The target is a peptidase inhibitor family I36 protein from an unclassified Streptomyces, or possibly one domain of it. Its binding site is a stretch of strands and neighbouring loops where aromatic side chains lie among charged ones. The binder is an antibody Fv.

Target sequence: MPKHDPESCAIEHFCLYSRGQQEGARASYTKGTRDTALQNLPKGGWSAWNRTSEYWCLWTKPDYKGSKYRLNPGKKFDFEKIRSLLPSGDFRC

Starting design: VH: QVQLVESGGGVVQPGRSLRLSCAASGFTFSRTNMHWVRQAPGKGLEWVALISPNGGTKYYADSVKGRFTISRDNSKNTVYLQVNTLRAEDTALYYCARGLPKEYDVSFTDLGYWGQGTLVTVSS VL: QSVLTQPPSVSAAPGQMVTISCSGSSSNIGLQEVSWYQHLPGTAPKLLIYDNNERPSGIPDRFSGSKSGTSVTLGITGLQTGDEADYYCGTDDSDTDEGVFGGGTKLTVL

Predicted structure:
């Protein structure tokens, strides 16, 4: 099986990390989550890599609440405490 | 009122270095992506670099990778561009820019606020 | 050559309509949302359109944007002499991780 990227984020997945710069514990998503604690990120996500072809919406609180961010397809970025996320799909964040 | 004021441009010889600064005011600088964009004489706009709000994520145009470094000091509301190993083709008006006030959007593409630019001339 | 291709120039009479095209690829326009900028010499660029078809506050609705596949179009109706400027499309490229601009289109209002 070919190795993933050094950050171990699979293609067509959105990866969320417990520390900045894609470090720490990693959770991987194709459909998002209403609460990152369900994927063993109880203090939220602090960086991400969007390896999907979609924009993703990110929120600082569970259940799509709090401050909102949107991450471009293909991009890595540092955030502050992301707790819920969804692919944008047919809607604009 | 959002203001972006660039400084640090000048006339320099090839191979030399400059540090460009952009002083920002009128918005929450520490929550805002910052960009540099340049325009060479008689040419179009060329995106140069982006830095994330906390400085942890940086992107560069291929034409400047390894030679230019973007940085920021959130305590001084200032973004910097260290321009090293300058070449004649780096001659340009350098703009500092930020996106529209959408704290939820980290896109590279909605540069709603620009400074006046600072001119870098690389000449022997 | 620019990553995004625009016609070098377009022209039309006052009161008329013009469109400016911008062609890219699947790694940029095909995946990413696109902005349009107006650039008057001696001034900073001005954002006209973001997210393909949205106008920032203060931009009149005679400016419009649309996207089809890997191409976008800026439409300007009711042309005024003050619309003479260079116009740039801009977006992101997911293969190179760069912001990219078109080469620019000079609009002349005759």
């Amino acid at each position: 099986m070919p190795k993933h990227d050094p950050e171990s984020c699979a293609i067509e997945h959105f990866c969320l990390y417990s520390r900045g710069q894609q470090e720490g514990a990693r959770a991987s998503y194709t459909k998002g989550t209403r609460d990152t604690a369900l994927q063993n990120l109880p203090k939220g996500g602090w960086s991400a890599w969007n390896r999907t072809s979609e924009y993703w919406c990110l929120w600082t609180k569970p259940d799509y609440k709090g401050s909102k961010y949107r991450l471009n397809p293909g991009k890595k970025f540092d955030f502050e405490k992301i707790r819920s996320l969804l692919p944008s799909g047919d809607f604009r964040c | 009122q959002v203001q972006l004021v660039e400084s640090g441009g000048g006339v320099v010889q090839p191979g030399r270095s400059l540090r460009l600064s952009c002083a920002a005011s009128g918005f929450t600088f520490s929550r805002t992506n910052m960009h540099w964009v340049r325009q060479a004489p008689g040419k179009g706009l060329e995106w140069v670099a982006l830095i994330s709000p906390n400085g942890g994520t940086k992107y560069y145009a291929d034409s400047v990778k390894g030679r230019f470094t973007i940085s920021r000091d959130n305590s001084k509301n200032t973004v910097y561009l260290q321009v090293n190993t300058l070449r004649a083709e780096d001659t340009a008006l350098y703009y500092c820019a930020r996106g529209l006030p959408k704290e939820y959007d980290v896109s590279f593409t909605d540069l709603g606020y620009w400074g006046q630019g600072t001119l870098v001339t690389v000449s022997s | 050559q620019s990553v995004l291709t625009q016609p070098p120039s377009v022209s039309a009479a006052p009161g008329q309509m013009v469109t400016i095209s911008c062609s890219g690829s699947s790694s940029n326009i095909g995946l990413q949302e696109v902005s349009w900028y107006q650039h008057l010499p001696g001034t900073a660029p001005k954002l006209l359109i973001y997210d393909n078809n949205e106008r920032p506050s203060g931009i009149p609705d005679r400016f419009s944007g649309s996207k089809s596949g890997t191409s976008v179009t800026l439409g300007i109706t009711g042309l005024q002499t003050g619309d003479e400027a260079d116009y740039y499309c801009g977006t992101d490229d997911s293969d190179t991780d760069e912001g990219v601009f078109g080469g620019g289109t000079k609009l002349t209002v005759l």

All structures and binding outcomes here come from computation, not from measurement. Numbering runs sequentially along each chain and follows no antibody scheme. Binder residues are labelled VH or VL, and unlabelled residues belong to the target.

At the start, VH CDR-H1 and CDR-H2 gather around Phe77, CDR-H3 runs alongside Tyr69 to Leu71, and VL meets Tyr55, Arg70, Lys75 and Arg92. Each step makes one or two swaps in the working design, the best found so far.

Step 1. With VH p.Asp105Ser, predicted binding comes out about equal to that of the working design. The CDR-H3 aspartate forms a salt bridge with Arg70, which serine scarcely reaches. VL Glu33 and VL Asp51 also pair with that arginine, which may make this bridge dispensable. The swap is not kept.

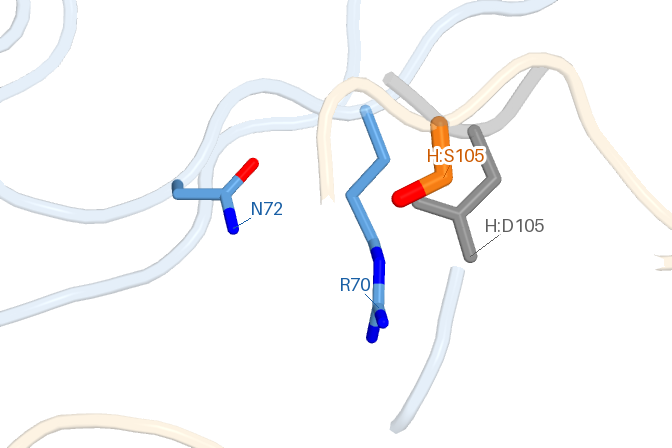
VH p.Asp105Ser near Arg70 and Asn72, with the old side chain in gray, the new one in orange and target residues in blue. The close-ups each come from a single predicted structure, whose polar contacts are dashed; the discussion ignores those that don't recur across predictions.

Step 2. Against the working design, VH p.Thr57Ser likely loses on binding. This CDR-H2 threonine rests against Phe77 and hydrogen-bonds to both the backbone and side chain of Asp78. The variant cannot be placed reliably. Serine keeps the hydroxyl, so the missing methyl group probably matters, either for packing or for orienting that hydroxyl.

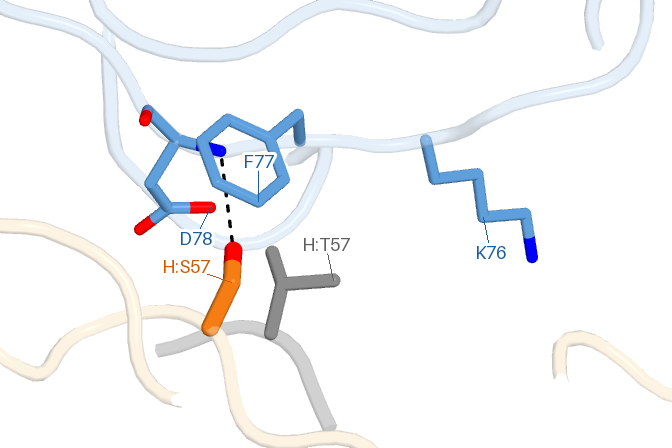
VH p.Thr57Ser with Lys76, Phe77 and Asp78.

Step 3. Between the working design and a variant with VH p.Tyr59Leu and VH p.Tyr104Phe, the better predicted binder is the working design. VH Tyr59, in CDR-H2, lies against Lys75 and hydrogen-bonds to the Lys76 backbone. VH Tyr104, in CDR-H3, contacts Tyr69 and makes a backbone-to-backbone hydrogen bond with Arg70. Both swaps remove a hydroxyl, but the variant's pose is uncertain and their effects cannot be separated.

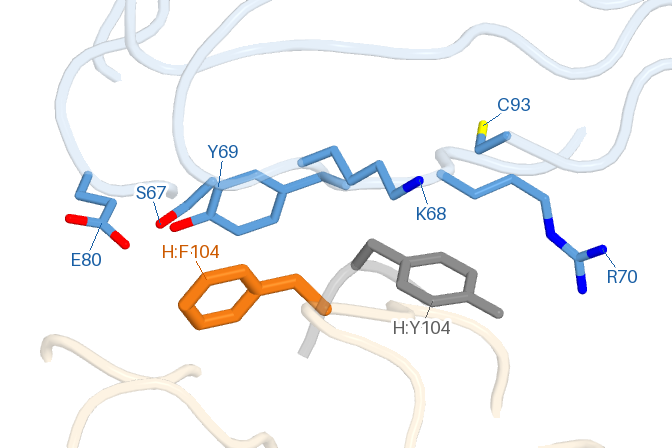
VH p.Tyr104Phe beside Lys68, Tyr69 and Arg70.

Step 4. The pair VH p.Tyr59Ile and VL p.Asp92Ser is predicted to reduce affinity sharply. Isoleucine cannot supply the tyrosine's hydrogen bond to Lys76, and serine cannot replace the salt bridge from CDR-L3 to Lys75. No dependable pose emerges. Weakening the hold on this strand from both chains is a plausible cause, though either swap could dominate.

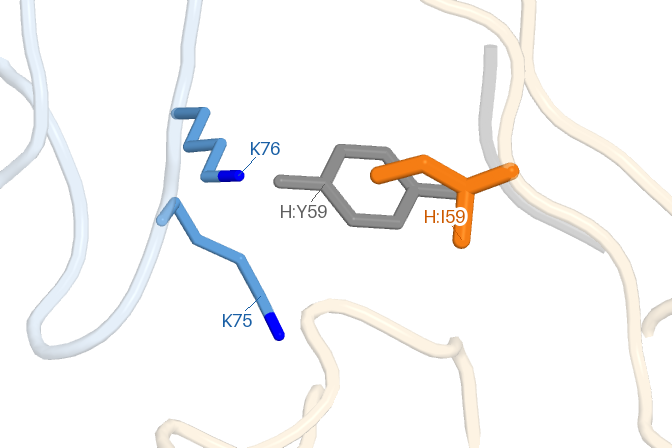
VH p.Tyr59Ile near Lys75 and Lys76, with the variant laid onto the earlier design's pose.

Step 5. The binder with VL p.Glu33Leu is a stronger predicted hit than the working design. In CDR-L1, leucine keeps the backbone hydrogen bond and packing with Tyr55, gives up the salt bridge to Arg70, and reaches Phe91. Elsewhere, VH Glu103 comes to rest against Lys68. A nonpolar side chain appears to suit this aromatic patch better than a carboxylate, which is costly to strip of water. The swap enters the working design.

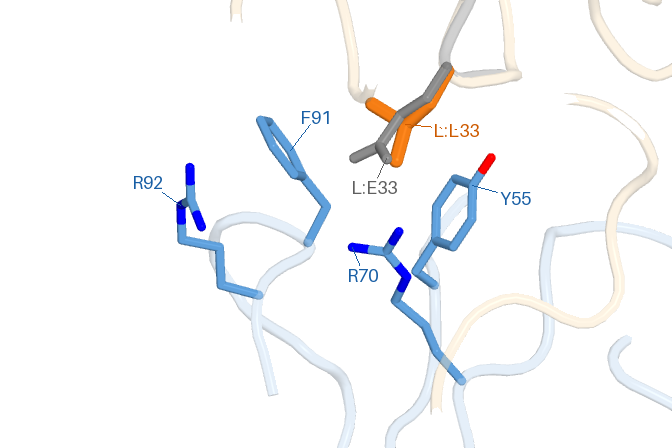
VL p.Glu33Leu among Tyr55, Arg70, Phe91 and Arg92.

Step 6. With VL p.Asp97Tyr, modelled binding comes out far weaker. This CDR-L3 aspartate bridges to Lys75 in the starting design but now only grazes Gly74 and Lys75, and the variant has no trustworthy pose. Such light contact does not explain so large a loss. The ring may not fit, or the negative charge may still help near the lysine.

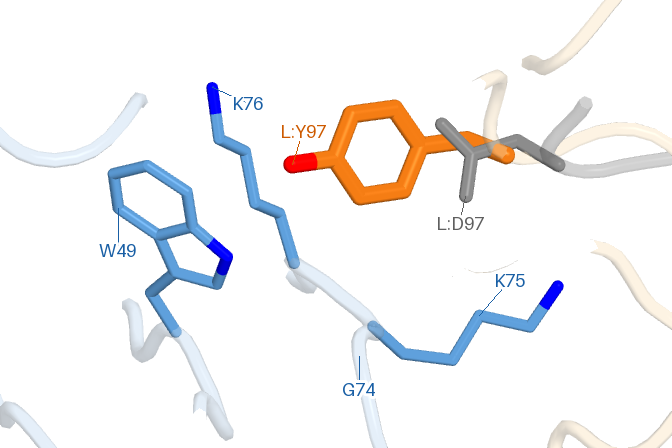
VL p.Asp97Tyr near Gly74, Lys75 and Lys76.

Step 7. Against the working design, VH p.Val106Ile likely ties on binding. This CDR-H3 valine sits against Leu71 and Phe77 and shares a backbone hydrogen bond with Arg70. Isoleucine retains only the Phe77 contact. Meanwhile VH Arg31 gains a salt bridge to Glu80, and VH Tyr104 replaces VH Glu103 against Lys68. Gains and losses seem to cancel, and valine stays.

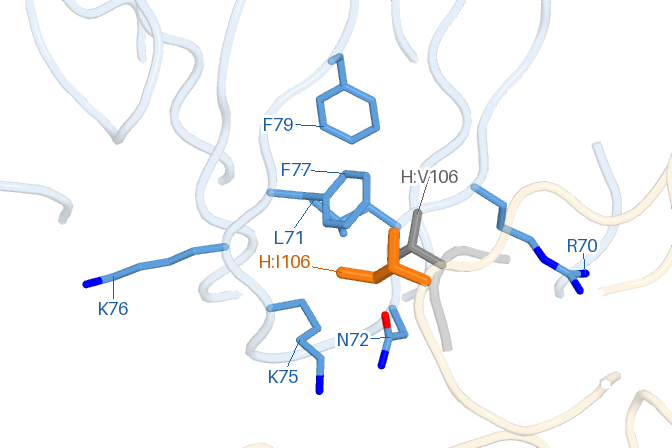
VH p.Val106Ile with Arg70, Leu71 and Phe77.

Step 8. Between the working design and a variant with VL p.Leu33Asp and VL p.Glu54Tyr, the better predicted binder is the working design. VL Asp33 keeps the Tyr55 contacts and restores a bridge to Arg70 but loses Phe91. In CDR-L2, VL Tyr54 lies against Arg92 in place of a salt bridge, and VH Glu103 leaves Lys68. Step 5 casts suspicion on the returning acid, although this pair cannot establish that.

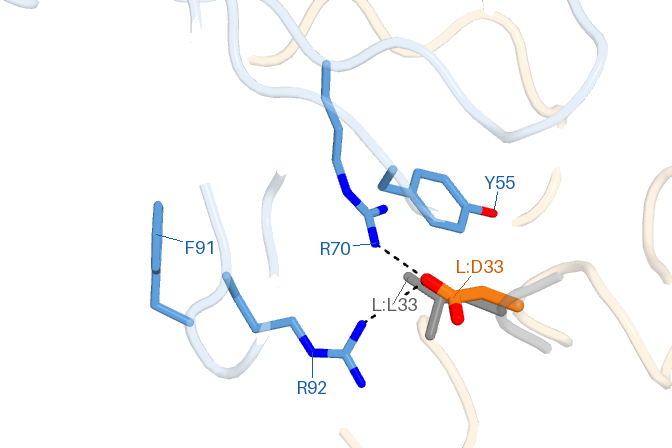
VL p.Leu33Asp among Tyr55, Arg70, Phe91 and Arg92.

Step 9. Together, VH p.Leu50Trp and VH p.Asp105Trp are predicted to reduce affinity greatly. In CDR-H2, VH Trp50 presses against Phe77, which the leucine hardly meets. VH Trp105 still touches Arg70 but cannot form a salt bridge. Despite new contacts with Asn72 and Lys75 elsewhere, VH Thr57 loses its packing with Phe77 and VH Tyr59 its packing with Lys75. The added bulk may displace these neighbours.

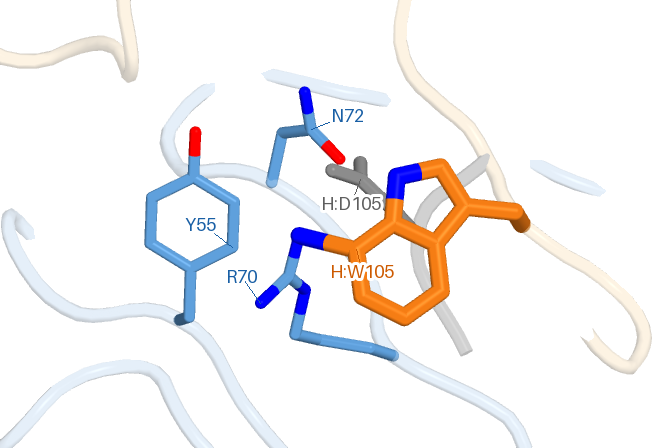
VH p.Asp105Trp near Tyr55, Arg70 and Asn72.

Step 10. The binder with VH p.Pro101Gly and VL p.Glu54Tyr is a stronger predicted hit. Neither residue at VH 101, in CDR-H3, holds a lasting contact with the target, so any effect is probably indirect, through loop shape or flexibility. VL Tyr54 again trades the Arg92 salt bridge for packing, a natural arrangement for an aromatic ring beside arginine, and VH Glu103 again leaves Lys68. Neither swap can take sole credit, and both are carried forward.

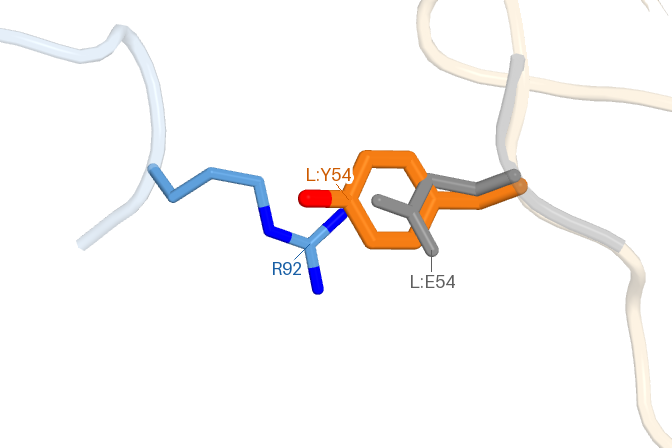
VL p.Glu54Tyr beside Arg92.

Step 11. With VL p.Leu33Glu, predicted binding comes out far weaker. The reversion regains the Arg70 bridge and keeps Tyr55 but loses Phe91. VH Asp105 loses its own bridge to Arg70, and VH Val106 leaves Phe79, while it touches Arg70 and VL Asp51 rests against Arg92. An acid here seems to compete for an arginine that already has partners, while sacrificing nonpolar contact. Leucine stays.

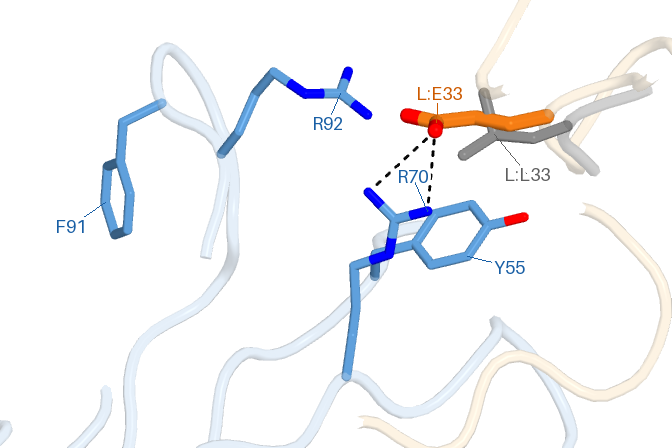
VL p.Leu33Glu with Tyr55, Arg70, Phe91 and Arg92.

Step 12. Against the working design, VH p.Ser52Glu likely loses on binding by a wide margin. The small CDR-H2 serine fits against Phe77, whereas the glutamate variant finds no convincing placement. A longer, charged side chain may crowd the ring or be repelled by nearby Asp78.

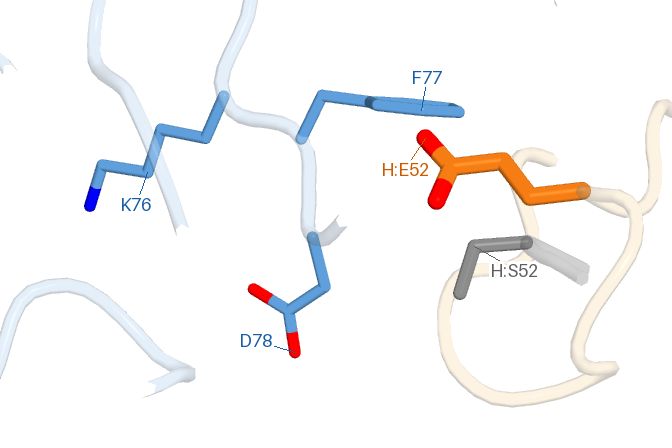
VH p.Ser52Glu near Lys76, Phe77 and Asp78.

Step 13. Between the working design and the VH p.Pro53Phe variant, the better predicted binder is the variant. The CDR-H2 proline touches Phe77, while phenylalanine reaches Phe79 and Glu80 in the adjoining loop. The ring probably helps by covering further surface at little cost, since other binder residues still surround Phe77. The swap is kept.

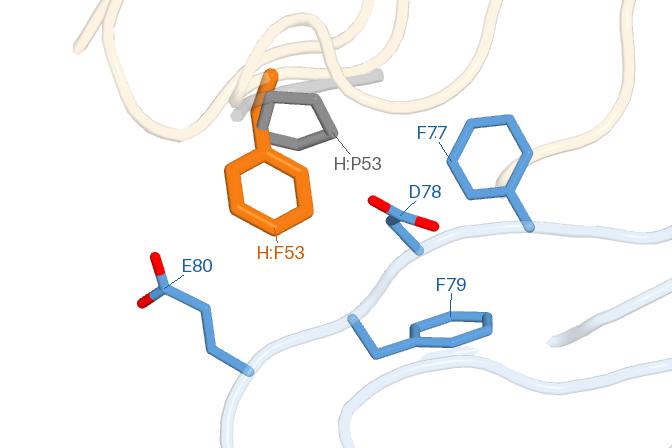
VH p.Pro53Phe with Phe77, Phe79 and Glu80.

Step 14. The pair VH p.Tyr104Arg and VL p.Leu33Ile is predicted to preserve affinity. The arginine gives up the tyrosine's Lys68 contact and backbone bond to Arg70, instead hydrogen-bonding to Ser67 and lying against Tyr69. VL Ile33 reproduces the leucine's contacts with Tyr55 and Phe91. Both positions may tolerate these alternatives, though opposing effects could also cancel. The working design is unchanged.

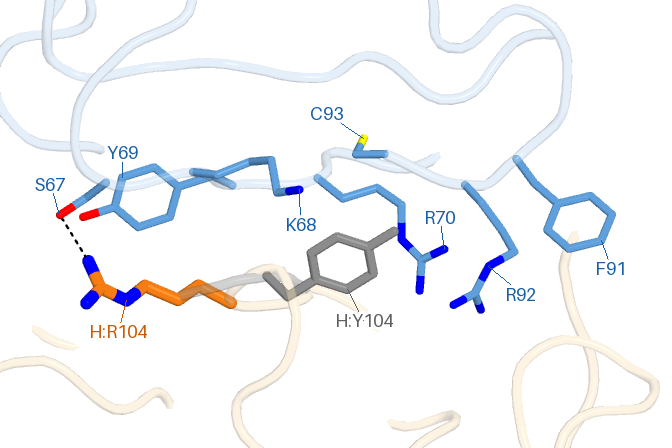
VH p.Tyr104Arg near Ser67, Lys68, Tyr69 and Arg70.

Step 15. The binder with VH p.Tyr59Phe is a weaker predicted hit. The ring still meets Lys75 and now touches Phe77, and VL Asp92 regains a bridge to Lys75, but the hydrogen bond to the Lys76 backbone is gone. Because only the hydroxyl is removed, that bond appears to outweigh the gains. This also fits steps 3 and 4.

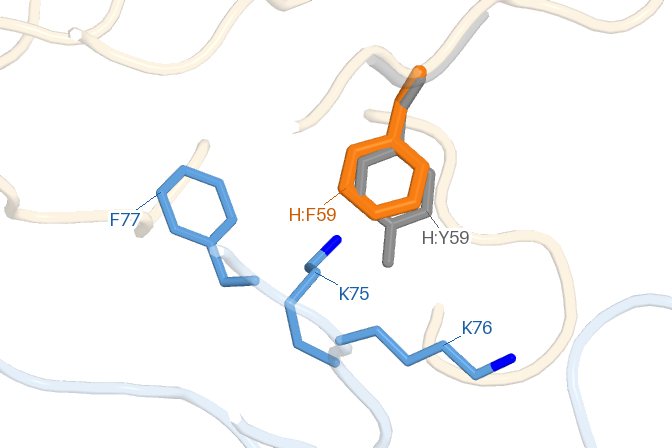
VH p.Tyr59Phe beside Lys75, Lys76 and Phe77.

Step 16. With VH p.Thr57Arg, modelled binding comes out weaker. Arginine hydrogen-bonds to Gln22, lies along Lys76, Phe77 and Asp78, and forms a salt bridge with Asp78, but it lacks the threonine's bond to the Asp78 backbone. Taken with step 2, this suggests that a compact, branched side chain with a well-placed hydroxyl is worth more here than reach or charge.

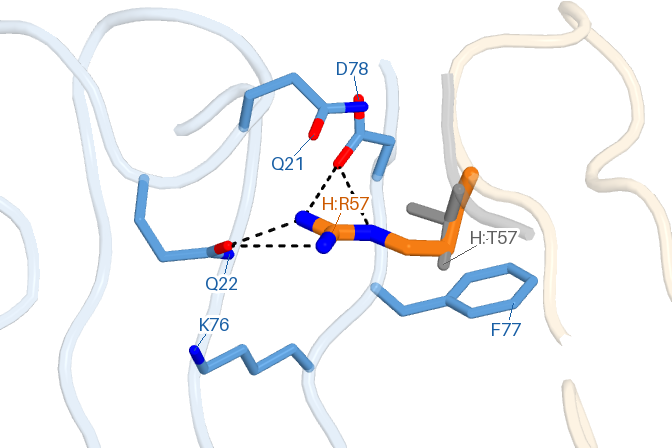
VH p.Thr57Arg with Gln22, Lys76, Phe77 and Asp78.

Step 17. Against the working design, VH p.Phe108Glu with VL p.Ser94Asp likely loses on binding. In CDR-H3, packing against Lys75 gives way to a salt bridge. In CDR-L3, the aspartate only brushes Pro73 and Gly74, much as serine brushes Pro73. VL Leu31 gains contact with Pro73, and VH Tyr104 leaves Lys68. A ring along the lysine's hydrocarbon stem may be worth more than an ion pair, but neither swap is tested alone.

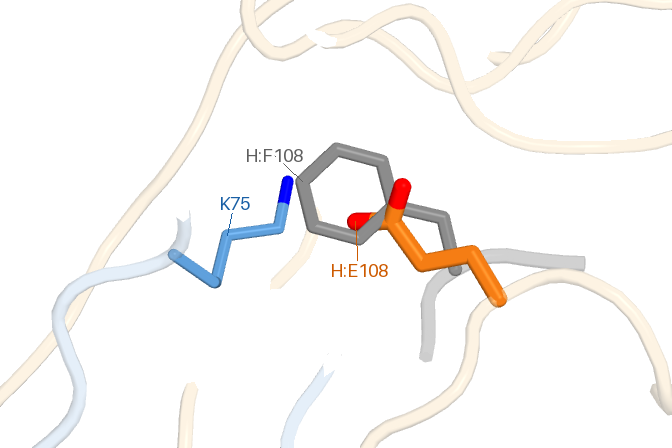
VH p.Phe108Glu beside Lys75.

The best design overall is the one from step 13, carrying VH p.Pro53Phe, VH p.Pro101Gly, VL p.Glu33Leu and VL p.Glu54Tyr. It is predicted to bind far better than the starting design, and its interface is modelled with confidence.

Final design: VH: QVQLVESGGGVVQPGRSLRLSCAASGFTFSRTNMHWVRQAPGKGLEWVALISFNGGTKYYADSVKGRFTISRDNSKNTVYLQVNTLRAEDTALYYCARGLGKEYDVSFTDLGYWGQGTLVTVSS VL: QSVLTQPPSVSAAPGQMVTISCSGSSSNIGLQLVSWYQHLPGTAPKLLIYDNNYRPSGIPDRFSGSKSGTSVTLGITGLQTGDEADYYCGTDDSDTDEGVFGGGTKLTVL

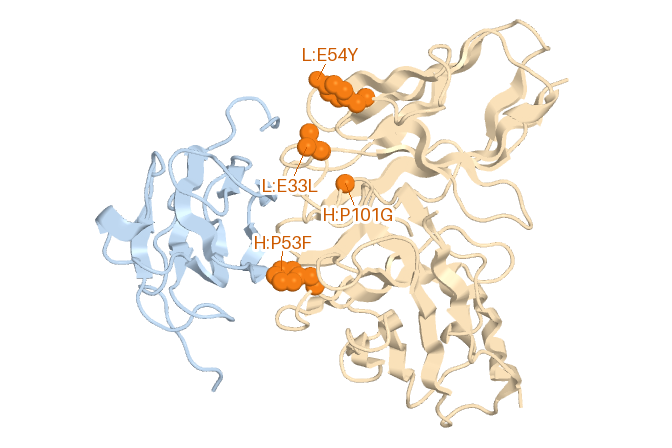
The whole final complex, with the target in pale blue, the binder in pale orange and side chains that differ from the start as orange spheres.

The predictions favor a binder that fits closely around Phe77 and hydrogen-bonds to the backbone on either side of it. This calls for a small residue at VH 52, threonine at VH 57 for Asp78, and tyrosine, with its hydroxyl, at VH 59 for Lys76. VH Val106 covers Leu71 and Phe77 and, with VH Tyr104, pairs with the Arg70 backbone. Nonpolar side chains are favored at the edges: phenylalanine at VH 53 for Phe79 and Glu80, and leucine, or perhaps isoleucine, at VL 33 for Tyr55 and Phe91. VL Asp51 supplies charge for Arg70 and Arg92, while VL Tyr54 and VH Gly101 are supported only as a pair.

The predictions disfavor an acid at VL 33, glutamate at VH 52, tyrosine at VL 97, and paired tryptophans at VH 50 and 105. Although the site is rich in lysine and arginine, no step that adds an acidic side chain improves predicted binding. Close nonpolar contact and well-placed hydrogen bonds appear to serve this target better than extra salt bridges.